# Substitutions in an antibody Fv directed against a transposase

The target was a transposase, with the sequence: MIRIDSIWLATELMDMRAGTETALARVIAVFGAAKPHCAYLFANRRATRMKVLVHDGFGIWLAARRLNQGKFHWPGIRHGSEMQLDIEQLQALVLGLPWQRAGSSGAITRL

The starting Fv, with heavy (H:) and light (L:) chains each numbered sequentially, was: VH: EVQLVQSGPELKKPGASVKVSCKASGYTFTYFAINWVRQAPGQGLEWMGWIIDDLDKTTYADDFKGRFVFSLDTSVSTAYLQISSLKAEDTAVYYCERPGPNSNWGQGTLVTVSS VL: DIQVTQSPSSLSASVGDRVTITCITSTDIGSFLNWYQQKPGKVPKLLISGASNLRPGVPSRFSGSGSGTDFTLTISSLQPEDVATYYCLQFYGDPSTFGQGTKVEIK

The two are predicted to dock like this:
Amino acid sequence: MIRIDSIWLATELMDMRAGTETALARVIAVFGAAKPHCAYLFANRRATRMKVLVHDGFGIWLAARRLNQGKFHWPGIRHGSEMQLDIEQLQALVLGLPWQRAGSSGAITRL
Amino acid sequence: EVQLVQSGPELKKPGASVKVSCKASGYTFTYFAINWVRQAPGQGLEWMGWIIDDLDKTTYADDFKGRFVFSLDTSVSTAYLQISSLKAEDTAVYYCERPGPNSNWGQGTLVTVSS
Amino acid sequence: DIQVTQSPSSLSASVGDRVTITCITSTDIGSFLNWYQQKPGKVPKLLISGASNLRPGVPSRFSGSGSGTDFTLTISSLQPEDVATYYCLQFYGDPSTFGQGTKVEIK
Repeated sequence: MIRIDSIWLATELMDMRAGTETALARVIAVFGAAKPHCAYLFANRRATRMKVLVHDGFGIWLAARRLNQGKFHWPGIRHGSEMQLDIEQLQALVLGLPWQRAGSSGAITRL
Repeated sequence: EVQLVQSGPELKKPGASVKVSCKASGYTFTYFAINWVRQAPGQGLEWMGWIIDDLDKTTYADDFKGRFVFSLDTSVSTAYLQISSLKAEDTAVYYCERPGPNSNWGQGTLVTVSS
Repeated sequence: DIQVTQSPSSLSASVGDRVTITCITSTDIGSFLNWYQQKPGKVPKLLISGASNLRPGVPSRFSGSGSGTDFTLTISSLQPEDVATYYCLQFYGDPSTFGQGTKVEIK
């Protein structure tokens, strides 16, 4: 089974035609490293497609995802160049749901 | 504290070889890339390529394929740039960098090639 | 290779002036652009990552903007310690490429 310890999102956008080696170069350029047991997430400009580069401790692989409807809630560049996600945030992100704490469902009741 | 400490200046004749070292400390050396950047006297920065140990990956910009070789010695957390068959136009300061959001640069190594 | 055209090549301004430096790329690079500062006789320093992300310890008078092909570094109020050459670097394509640099001086 693949073990992933950390999930990293880049706010910089990627051309979804990028192959594994191009995606790796982007991970290195953004994060300085591609650490074992880490996943690195990128989206296209329209946030209709995303890619995940995974280092599983034995090698790297690249997964692509698109939604039948809607788009991914990708943070803008003002949130920094990268963000770390937990599993719940990733699950919401990949379903095209809001996943950041501010402005999430239920947040309006306490503002 | 991340530090990159490079070897001292070199004076060489055309046709010789040089090996510049870049000793890293303060982080997990094998997981991070090392970039190499050249700056000829009075000129701008020129991106040469990068190397990373964990993935056994080395990439060179086109102008640096051939005589320029990046290598690593993980036992001493040190990156190397070797330049063979030195030419006068290789005279420059050579920088190593750990790229990423917490970018850190070595102090640079002046390599002078003159007859 | 992705061409990066930086302008102006040099400028001279007074303390307190607003300074603007631009980089234009030959293709859409998203936000994969960094800004570096190199003071005379010093090593380069990353000021801004990902087009607009000010690095810790960099004075707030520095800001970056742009995406796609047009990028701007702004110094809102030039200070004497800002005398340097400024470089952009695109890291969308392989290889990465620096702009030619912009030398900033105080008149």

All structures and outcomes below came from computational prediction rather than measurement, and real binding may differ.

## The CDR-L1 and CDR-H1 loops

The first variant combined L:Gly30→Asp with L:Phe32→Tyr in CDR-L1. The glycine had only grazed target Arg45, while the phenylalanine lay against Glu12, Leu13, Arg26 and Phe42 (residues without a prefix are the target's). Predicted affinity was essentially unchanged, and the starting design was retained. The aspartate formed a salt bridge with Arg45 and the tyrosine a hydrogen bond to the Leu13 backbone, but these may only have repaid the cost of removing water from polar groups.

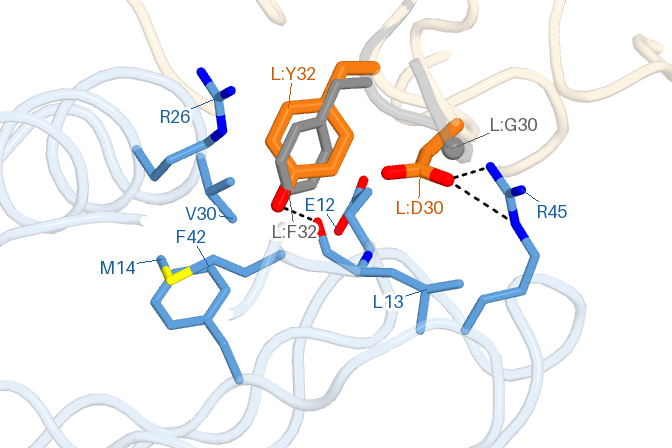
L:Gly30→Asp and L:Phe32→Tyr near Leu13, Arg26 and Arg45, with old side chains in gray, new ones in orange and target residues in blue. Here and below, any dashes link polar atoms that lie close in one sampled model; some don't hold up in repeat predictions, and the text doesn't count them.

In CDR-H1, H:Tyr31→Leu and H:Phe32→Asp replaced two rings, the first resting on Lys35 and Pro36, the second on Gly32, Ala33 and Lys35. This variant scored far below the starting design. No reliable complex was obtained, but lost aromatic packing was a plausible cause, for which a negative charge near Lys35 apparently did not compensate.

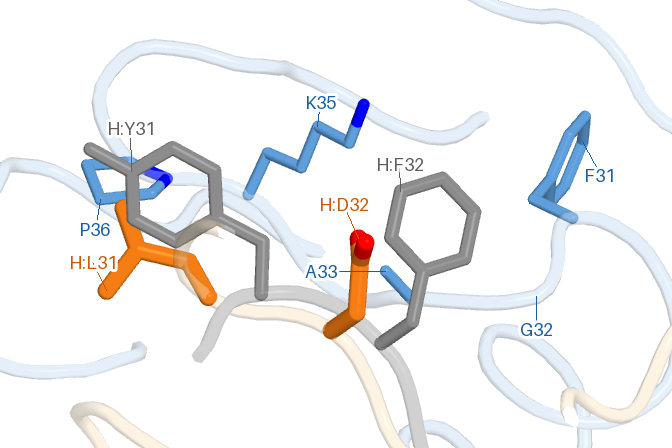
H:Tyr31→Leu and H:Phe32→Asp beside Gly32, Ala33, Lys35 and Pro36.

## CDR-H3 and the neighbouring light-chain loops

H:Gly100→Phe was tested with L:Asp28→Gly, L:Gly30→Glu and L:Gly50→Ala. H:Gly100 had skimmed the stretch from Ala29 to Gly32, L:Asp28 had paired with Arg45, and L:Gly30 and L:Gly50 had lightly touched Arg45 and Glu12, respectively. Predicted affinity decreased sharply, and the Fv could not be placed with confidence. There may have been no room for a ring where CDR-H3 met the end of the target helix, although no substitution was isolated.

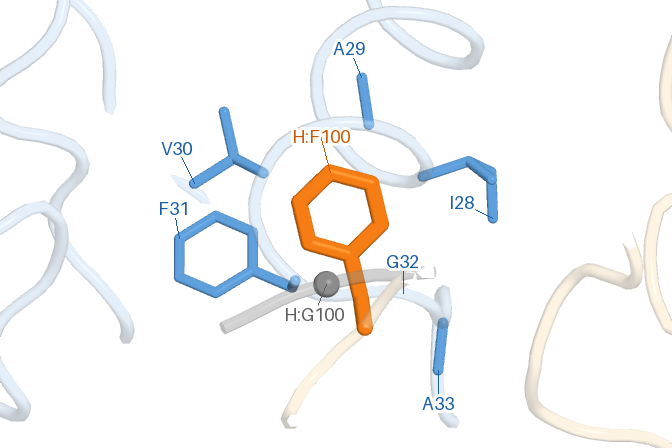
H:Gly100→Phe overlaid on the earlier pose, beside target residues Ile28 to Ala33.

Another variant joined H:Pro99→Thr and H:Gly100→Met to L:Phe32→Arg and L:Gly50→Tyr. The proline had marginal contact with Ile28 and Gly32, and the glycines with the helix end and Glu12, while the phenylalanine's partners included Glu12 and Arg26. The set was predicted to be severely damaging and gave no dependable structure. Crowding at either former glycine, or repulsion between the new arginine and Arg26, could have been responsible.

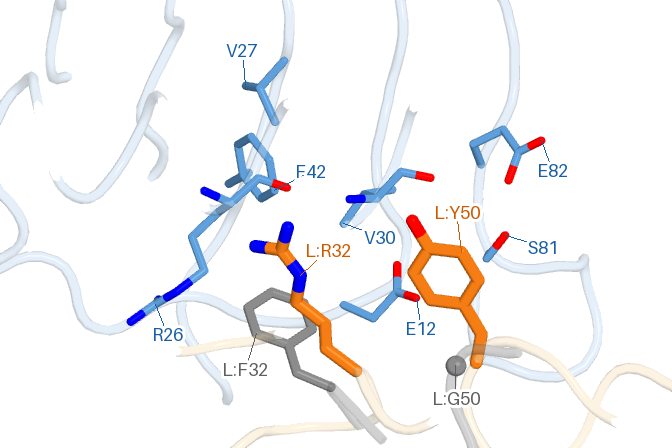
L:Phe32→Arg and L:Gly50→Tyr superimposed on the earlier pose, near Glu12, Arg26 and Val30.

## The heavy chain along the Gly32–Pro36 loop

H:Phe32→Tyr alone added a hydroxyl to the ring lying on Gly32, Ala33 and Lys35. It was predicted to be tolerated, without benefit, and was not kept. The ring held its contacts and gained a hydrogen bond to Lys35, probably worth little where water could compete for the lysine.

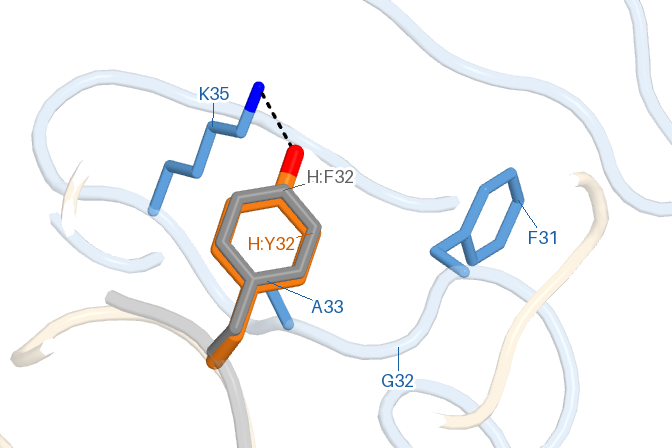
H:Phe32→Tyr with Gly32, Ala33 and Lys35.

The same substitution was then combined with H:Asp54→Ser and H:Leu55→Ile in CDR-H2, and with L:Ser31→Asn. The aspartate had hydrogen-bonded to His55, the leucine had nestled against Leu24, His55 and Ile60, and the serine had scarcely reached Glu12 and Ile77. Predicted affinity increased, making this the best design so far. H:Ser54 bonded to the Ala34 backbone and, through its own backbone, to His55, while H:Ile55 contacted Leu24, Ala34 and Ile60. Nearby, H:Tyr31 gained a main-chain bond with Ala34, and H:Ile52 settled against Ala33 and Ala34. L:Asn31 met Glu12 and bonded to the Leu13 backbone. A closer fit around Ala34 was a likely contributor, though the four substitutions were judged, and carried forward, together.

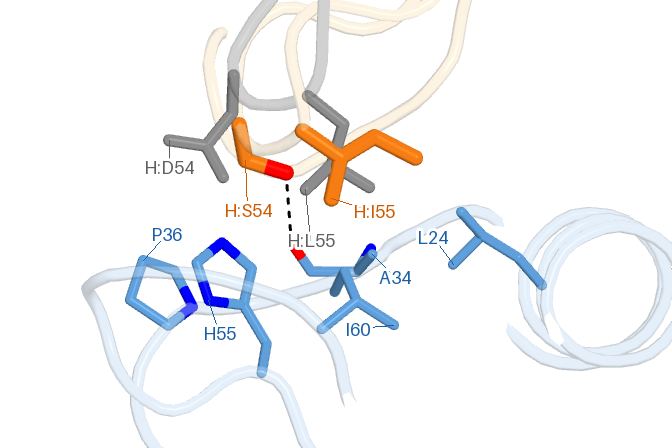
H:Asp54→Ser and H:Leu55→Ile among Leu24, Ala34, His55 and Ile60.

## Charged and aromatic contacts of both chains

The next variant comprised H:Ala33→Arg, H:Lys57→Thr, L:Phe32→Ile and L:Arg55→Lys. In that order, the old residues had supplied a main-chain bond with Gly32, a salt bridge with Glu21, packing against Glu12, Leu13 and Arg26, and a faint contact with Ser81. It scored far below the best design so far, with no trustworthy binding mode. A bulky arginine may have prevented the close approach of the two backbones, and losing the salt bridge may have added to the cost.

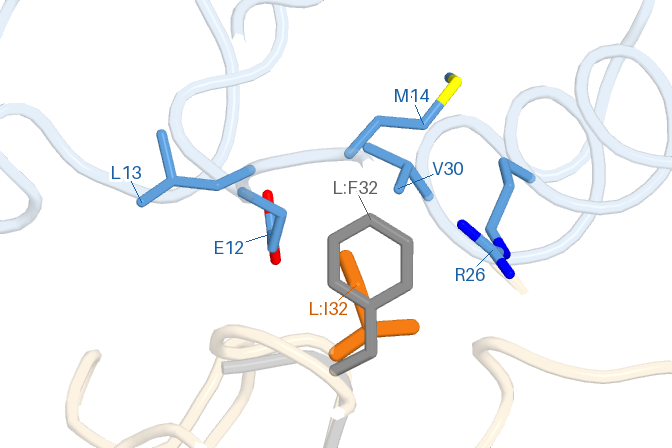
L:Phe32→Ile placed on the earlier pose, near Glu12, Leu13 and Arg26.

L:Asp28→Glu lengthened the partner of Arg45, while L:Tyr92→Arg replaced a CDR-L3 residue that touched and hydrogen-bonded to Asp15 and Arg26. Predicted affinity stayed about level, and neither was adopted. The glutamate made no lasting contact, and the arginine paired with Glu12 but approached the like charge of Arg26. Gains and losses may have cancelled, and the Arg45 bridge appeared dispensable in this setting.

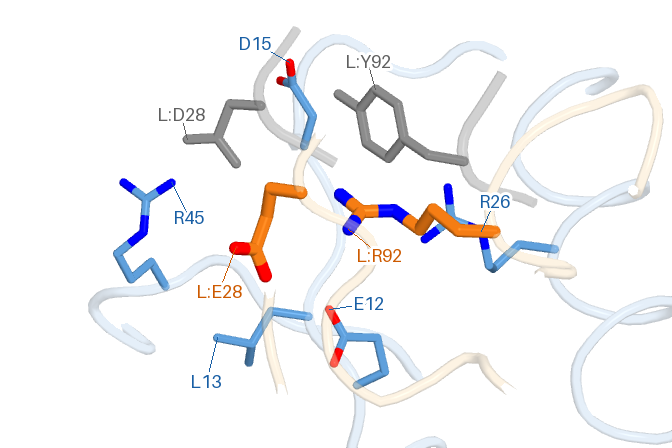
L:Asp28→Glu and L:Tyr92→Arg with Glu12, Asp15, Arg26 and Arg45.

H:Tyr32→Glu and L:Ser52→Arg put charges in place of the ring on Ala33 and Lys35 and of a serine that brushed Ile77. A large decrease in predicted affinity followed, leaving the binding geometry uncertain. Like the earlier aspartate at this heavy-chain position, the result suggested that an acid could not stand in for the ring.

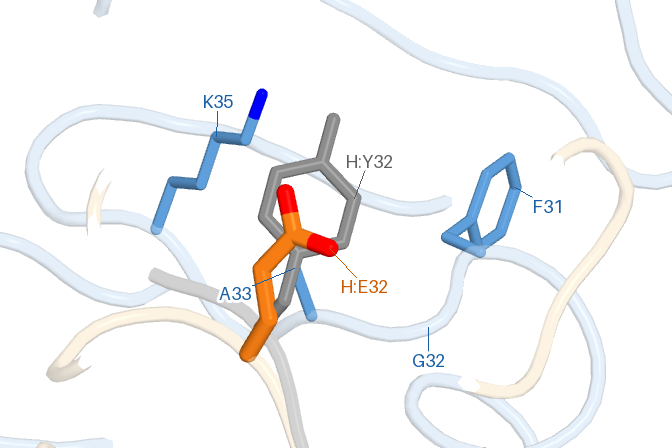
H:Tyr32→Glu next to Ala33 and Lys35.

The reversion H:Tyr32→Phe removed only the hydroxyl from that same ring. It scored on a par with the best design so far, which kept its tyrosine. Phenylalanine still covered Ala33 and Lys35, implying that the ring was what mattered and that the earlier gain had come mainly from among the other three substitutions.

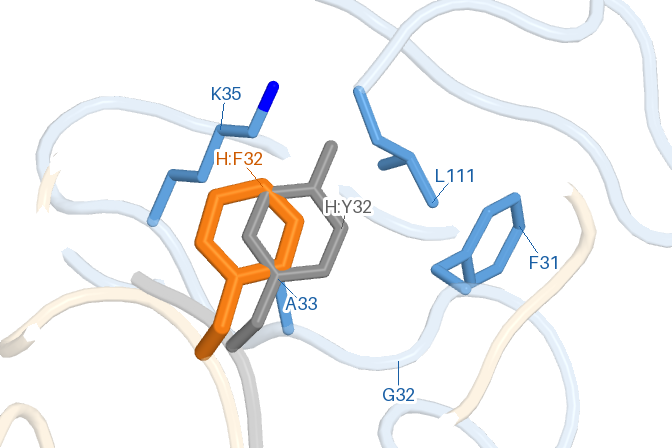
H:Tyr32→Phe near Gly32, Ala33 and Lys35.

H:Tyr32→Met was then accompanied by H:Gly100→Ala, H:Pro101→Ala and L:Tyr92→Glu. These altered the ring on Lys35, the glycine at the helix end, a proline seated on Phe31 and Glu82, and the tyrosine on Asp15 and Arg26. Together they were predicted to be highly damaging. Without a credible complex the cause stayed open, but loss of the CDR-H1 ring and reshaping of CDR-H3 were both candidates.

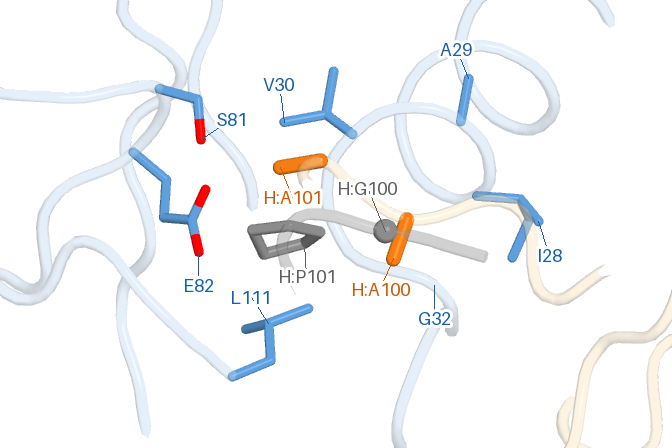
H:Gly100→Ala and H:Pro101→Ala near Ala29, Val30, Gly32 and Glu82.

H:Tyr31→Asp was paired with L:Phe32→Tyr. The heavy-chain tyrosine had lain over Lys35 and Pro36 while sharing a main-chain bond with Ala34, and the phenylalanine had contacted Glu12, Leu13 and Arg26. The variant scored above the best design so far and replaced it. H:Asp31 kept the Ala34 bond and the Lys35 contact, while L:Tyr32 reached Val30 and bonded to the Leu13 backbone. An acid beside Lys35 may have helped, since the light-chain tyrosine had brought no net gain in the first variant, but neither was tested alone.

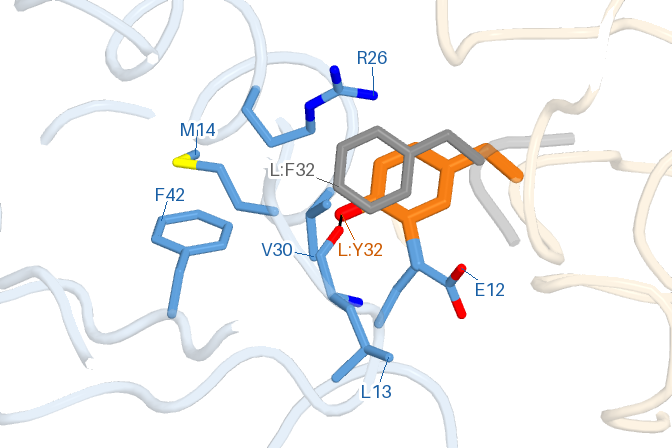
L:Phe32→Tyr among Glu12, Leu13, Arg26 and Val30.

## The CDR-H2 and CDR-H3 loops

H:Ser54→Ile exchanged the serine bonded to Ala34 and His55 for a branched hydrophobic residue. Predicted affinity decreased. The isoleucine touched Leu24, but both hydrogen bonds disappeared, as did the contacts of H:Ile52 with Ala33 and Ala34 and of H:Ile55 with Ile60. The larger side chain, lacking a hydroxyl, seemed to have unseated the surrounding loop.

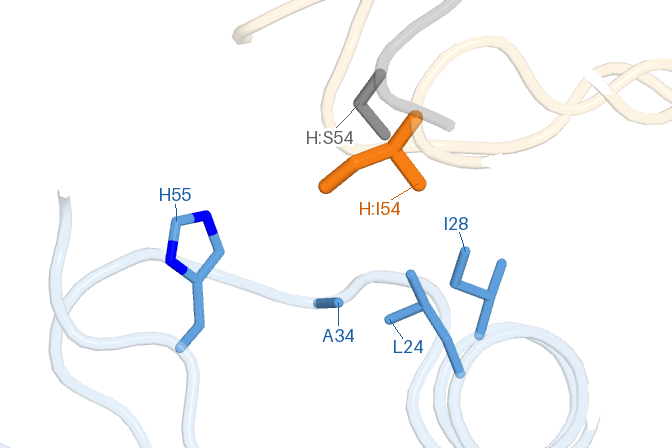
H:Ser54→Ile near Leu24, Ala34 and His55, with the previous binder overlaid on the new pose.

H:Ile52→Trp and H:Pro101→Val changed the residue facing Ala33 and Ala34 and the one facing Phe31 and Glu82. The pair was predicted to be strongly damaging, and no well-defined complex emerged. Tryptophan may have been too large to lie against the target loop, or CDR-H3 may have depended on the rigidity of proline.

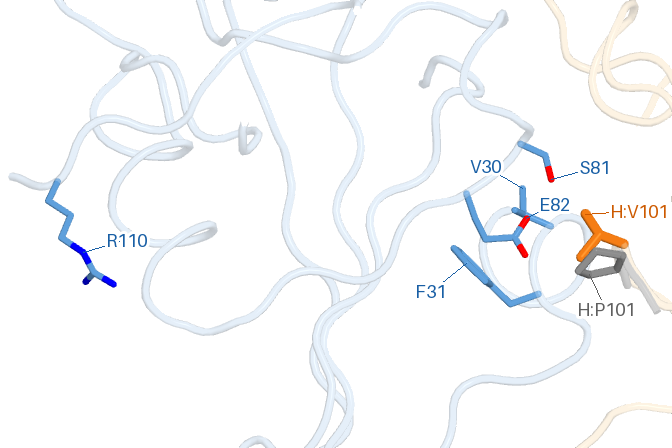
H:Pro101→Val beside Phe31, Ser81 and Glu82.

## The light chain around Glu12, Arg26 and Ser81

L:Tyr32→Gly removed the side chain that contacted Glu12, Arg26, Val30 and the Leu13 backbone, while L:Ser49→Asn extended a framework residue just within reach of Ser81. The combination was predicted to be advantageous and was carried forward. The glycine backbone bonded to Glu12, and the asparagine to Ser81. A ring was therefore not required at this light-chain position, perhaps because its removal let Glu12 reach the main chain, although the asparagine could equally have supplied the gain.

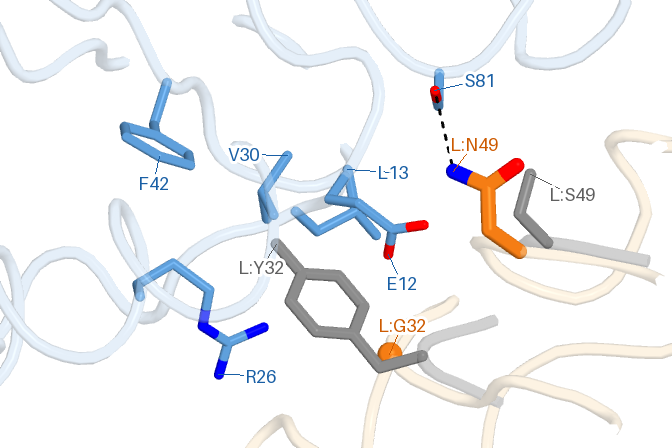
L:Tyr32→Gly and L:Ser49→Asn with Glu12, Arg26 and Ser81.

In CDR-L3, L:Phe91→Val shortened a side chain that rested on Glu12 and Ala29. With this single substitution predicted affinity increased, and the valine was kept. It still touched Ala29, and its backbone took over the hydrogen bond to Arg26 from L:Tyr92. The L:Gly50 backbone bonded to Glu12, L:Asn31 regained its bond to the Leu13 backbone, and L:Asn53 replaced L:Asn31 against Ile77. Reduced bulk probably allowed the light-chain loops to settle more favorably.

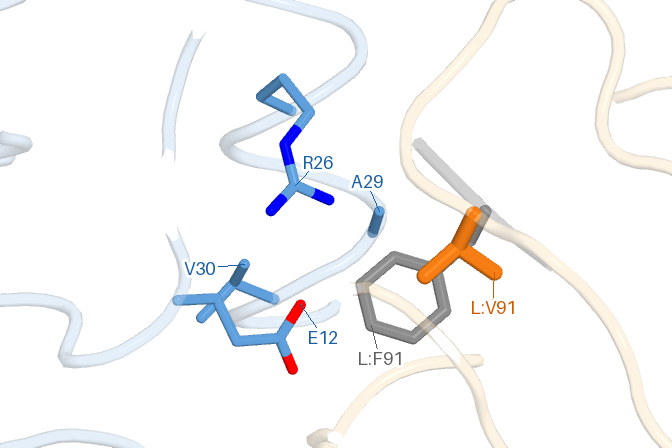
L:Phe91→Val near Glu12, Arg26, Ala29 and Val30.

## The interface as a whole

This variant was the best overall and scored far above the starting design, with a confidently modelled interface. It carried H:Tyr31→Asp, H:Phe32→Tyr, H:Asp54→Ser, H:Leu55→Ile, L:Ser31→Asn, L:Phe32→Gly, L:Ser49→Asn and L:Phe91→Val.

Its sequence was: VH: EVQLVQSGPELKKPGASVKVSCKASGYTFTDYAINWVRQAPGQGLEWMGWIIDSIDKTTYADDFKGRFVFSLDTSVSTAYLQISSLKAEDTAVYYCERPGPNSNWGQGTLVTVSS VL: DIQVTQSPSSLSASVGDRVTITCITSTDIGNGLNWYQQKPGKVPKLLINGASNLRPGVPSRFSGSGSGTDFTLTISSLQPEDVATYYCLQVYGDPSTFGQGTKVEIK

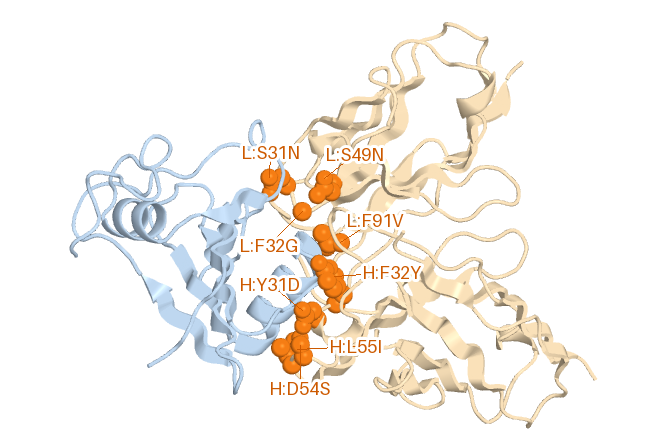
The final complex, with the target in pale blue, the binder in pale orange and side chains that differ from the start as orange spheres.

The predictions favored a heavy chain fitted closely to the target backbone at Gly32 and Ala34, through the main chains of H:Ala33 and H:Asp31 and a small polar side chain, H:Ser54. They favored a ring at H:32, either phenylalanine or tyrosine, over Ala33 and Lys35. Hydrophobic H:Trp50, H:Ile52 and H:Ile55 covered the patch formed by Leu24, Ala25, Ile28, Ala33, Ala34 and Ile60, while H:Lys57 paired with Glu21 and H:Pro101 met Phe31 and Glu82. In the light chain, the preferred arrangement had small residues at L:32 and L:91, asparagines at L:31 and L:49 bonding to the Leu13 backbone and Ser81, and main-chain bonds to Glu12 and Arg26, with L:Tyr92 lying along Leu13 to Asp15.

The predictions argued directly against a bulky hydrophobic residue at H:54. Less certainly, because these changes came only in combinations, they argued against removing the ring at H:32, replacing H:Pro101, or enlarging H:Ala33, H:Ile52, H:Gly100 or L:Gly50. An added salt bridge or hydrogen bond did not reliably raise predicted affinity, which seemed to depend more on how well whole loops fitted the target.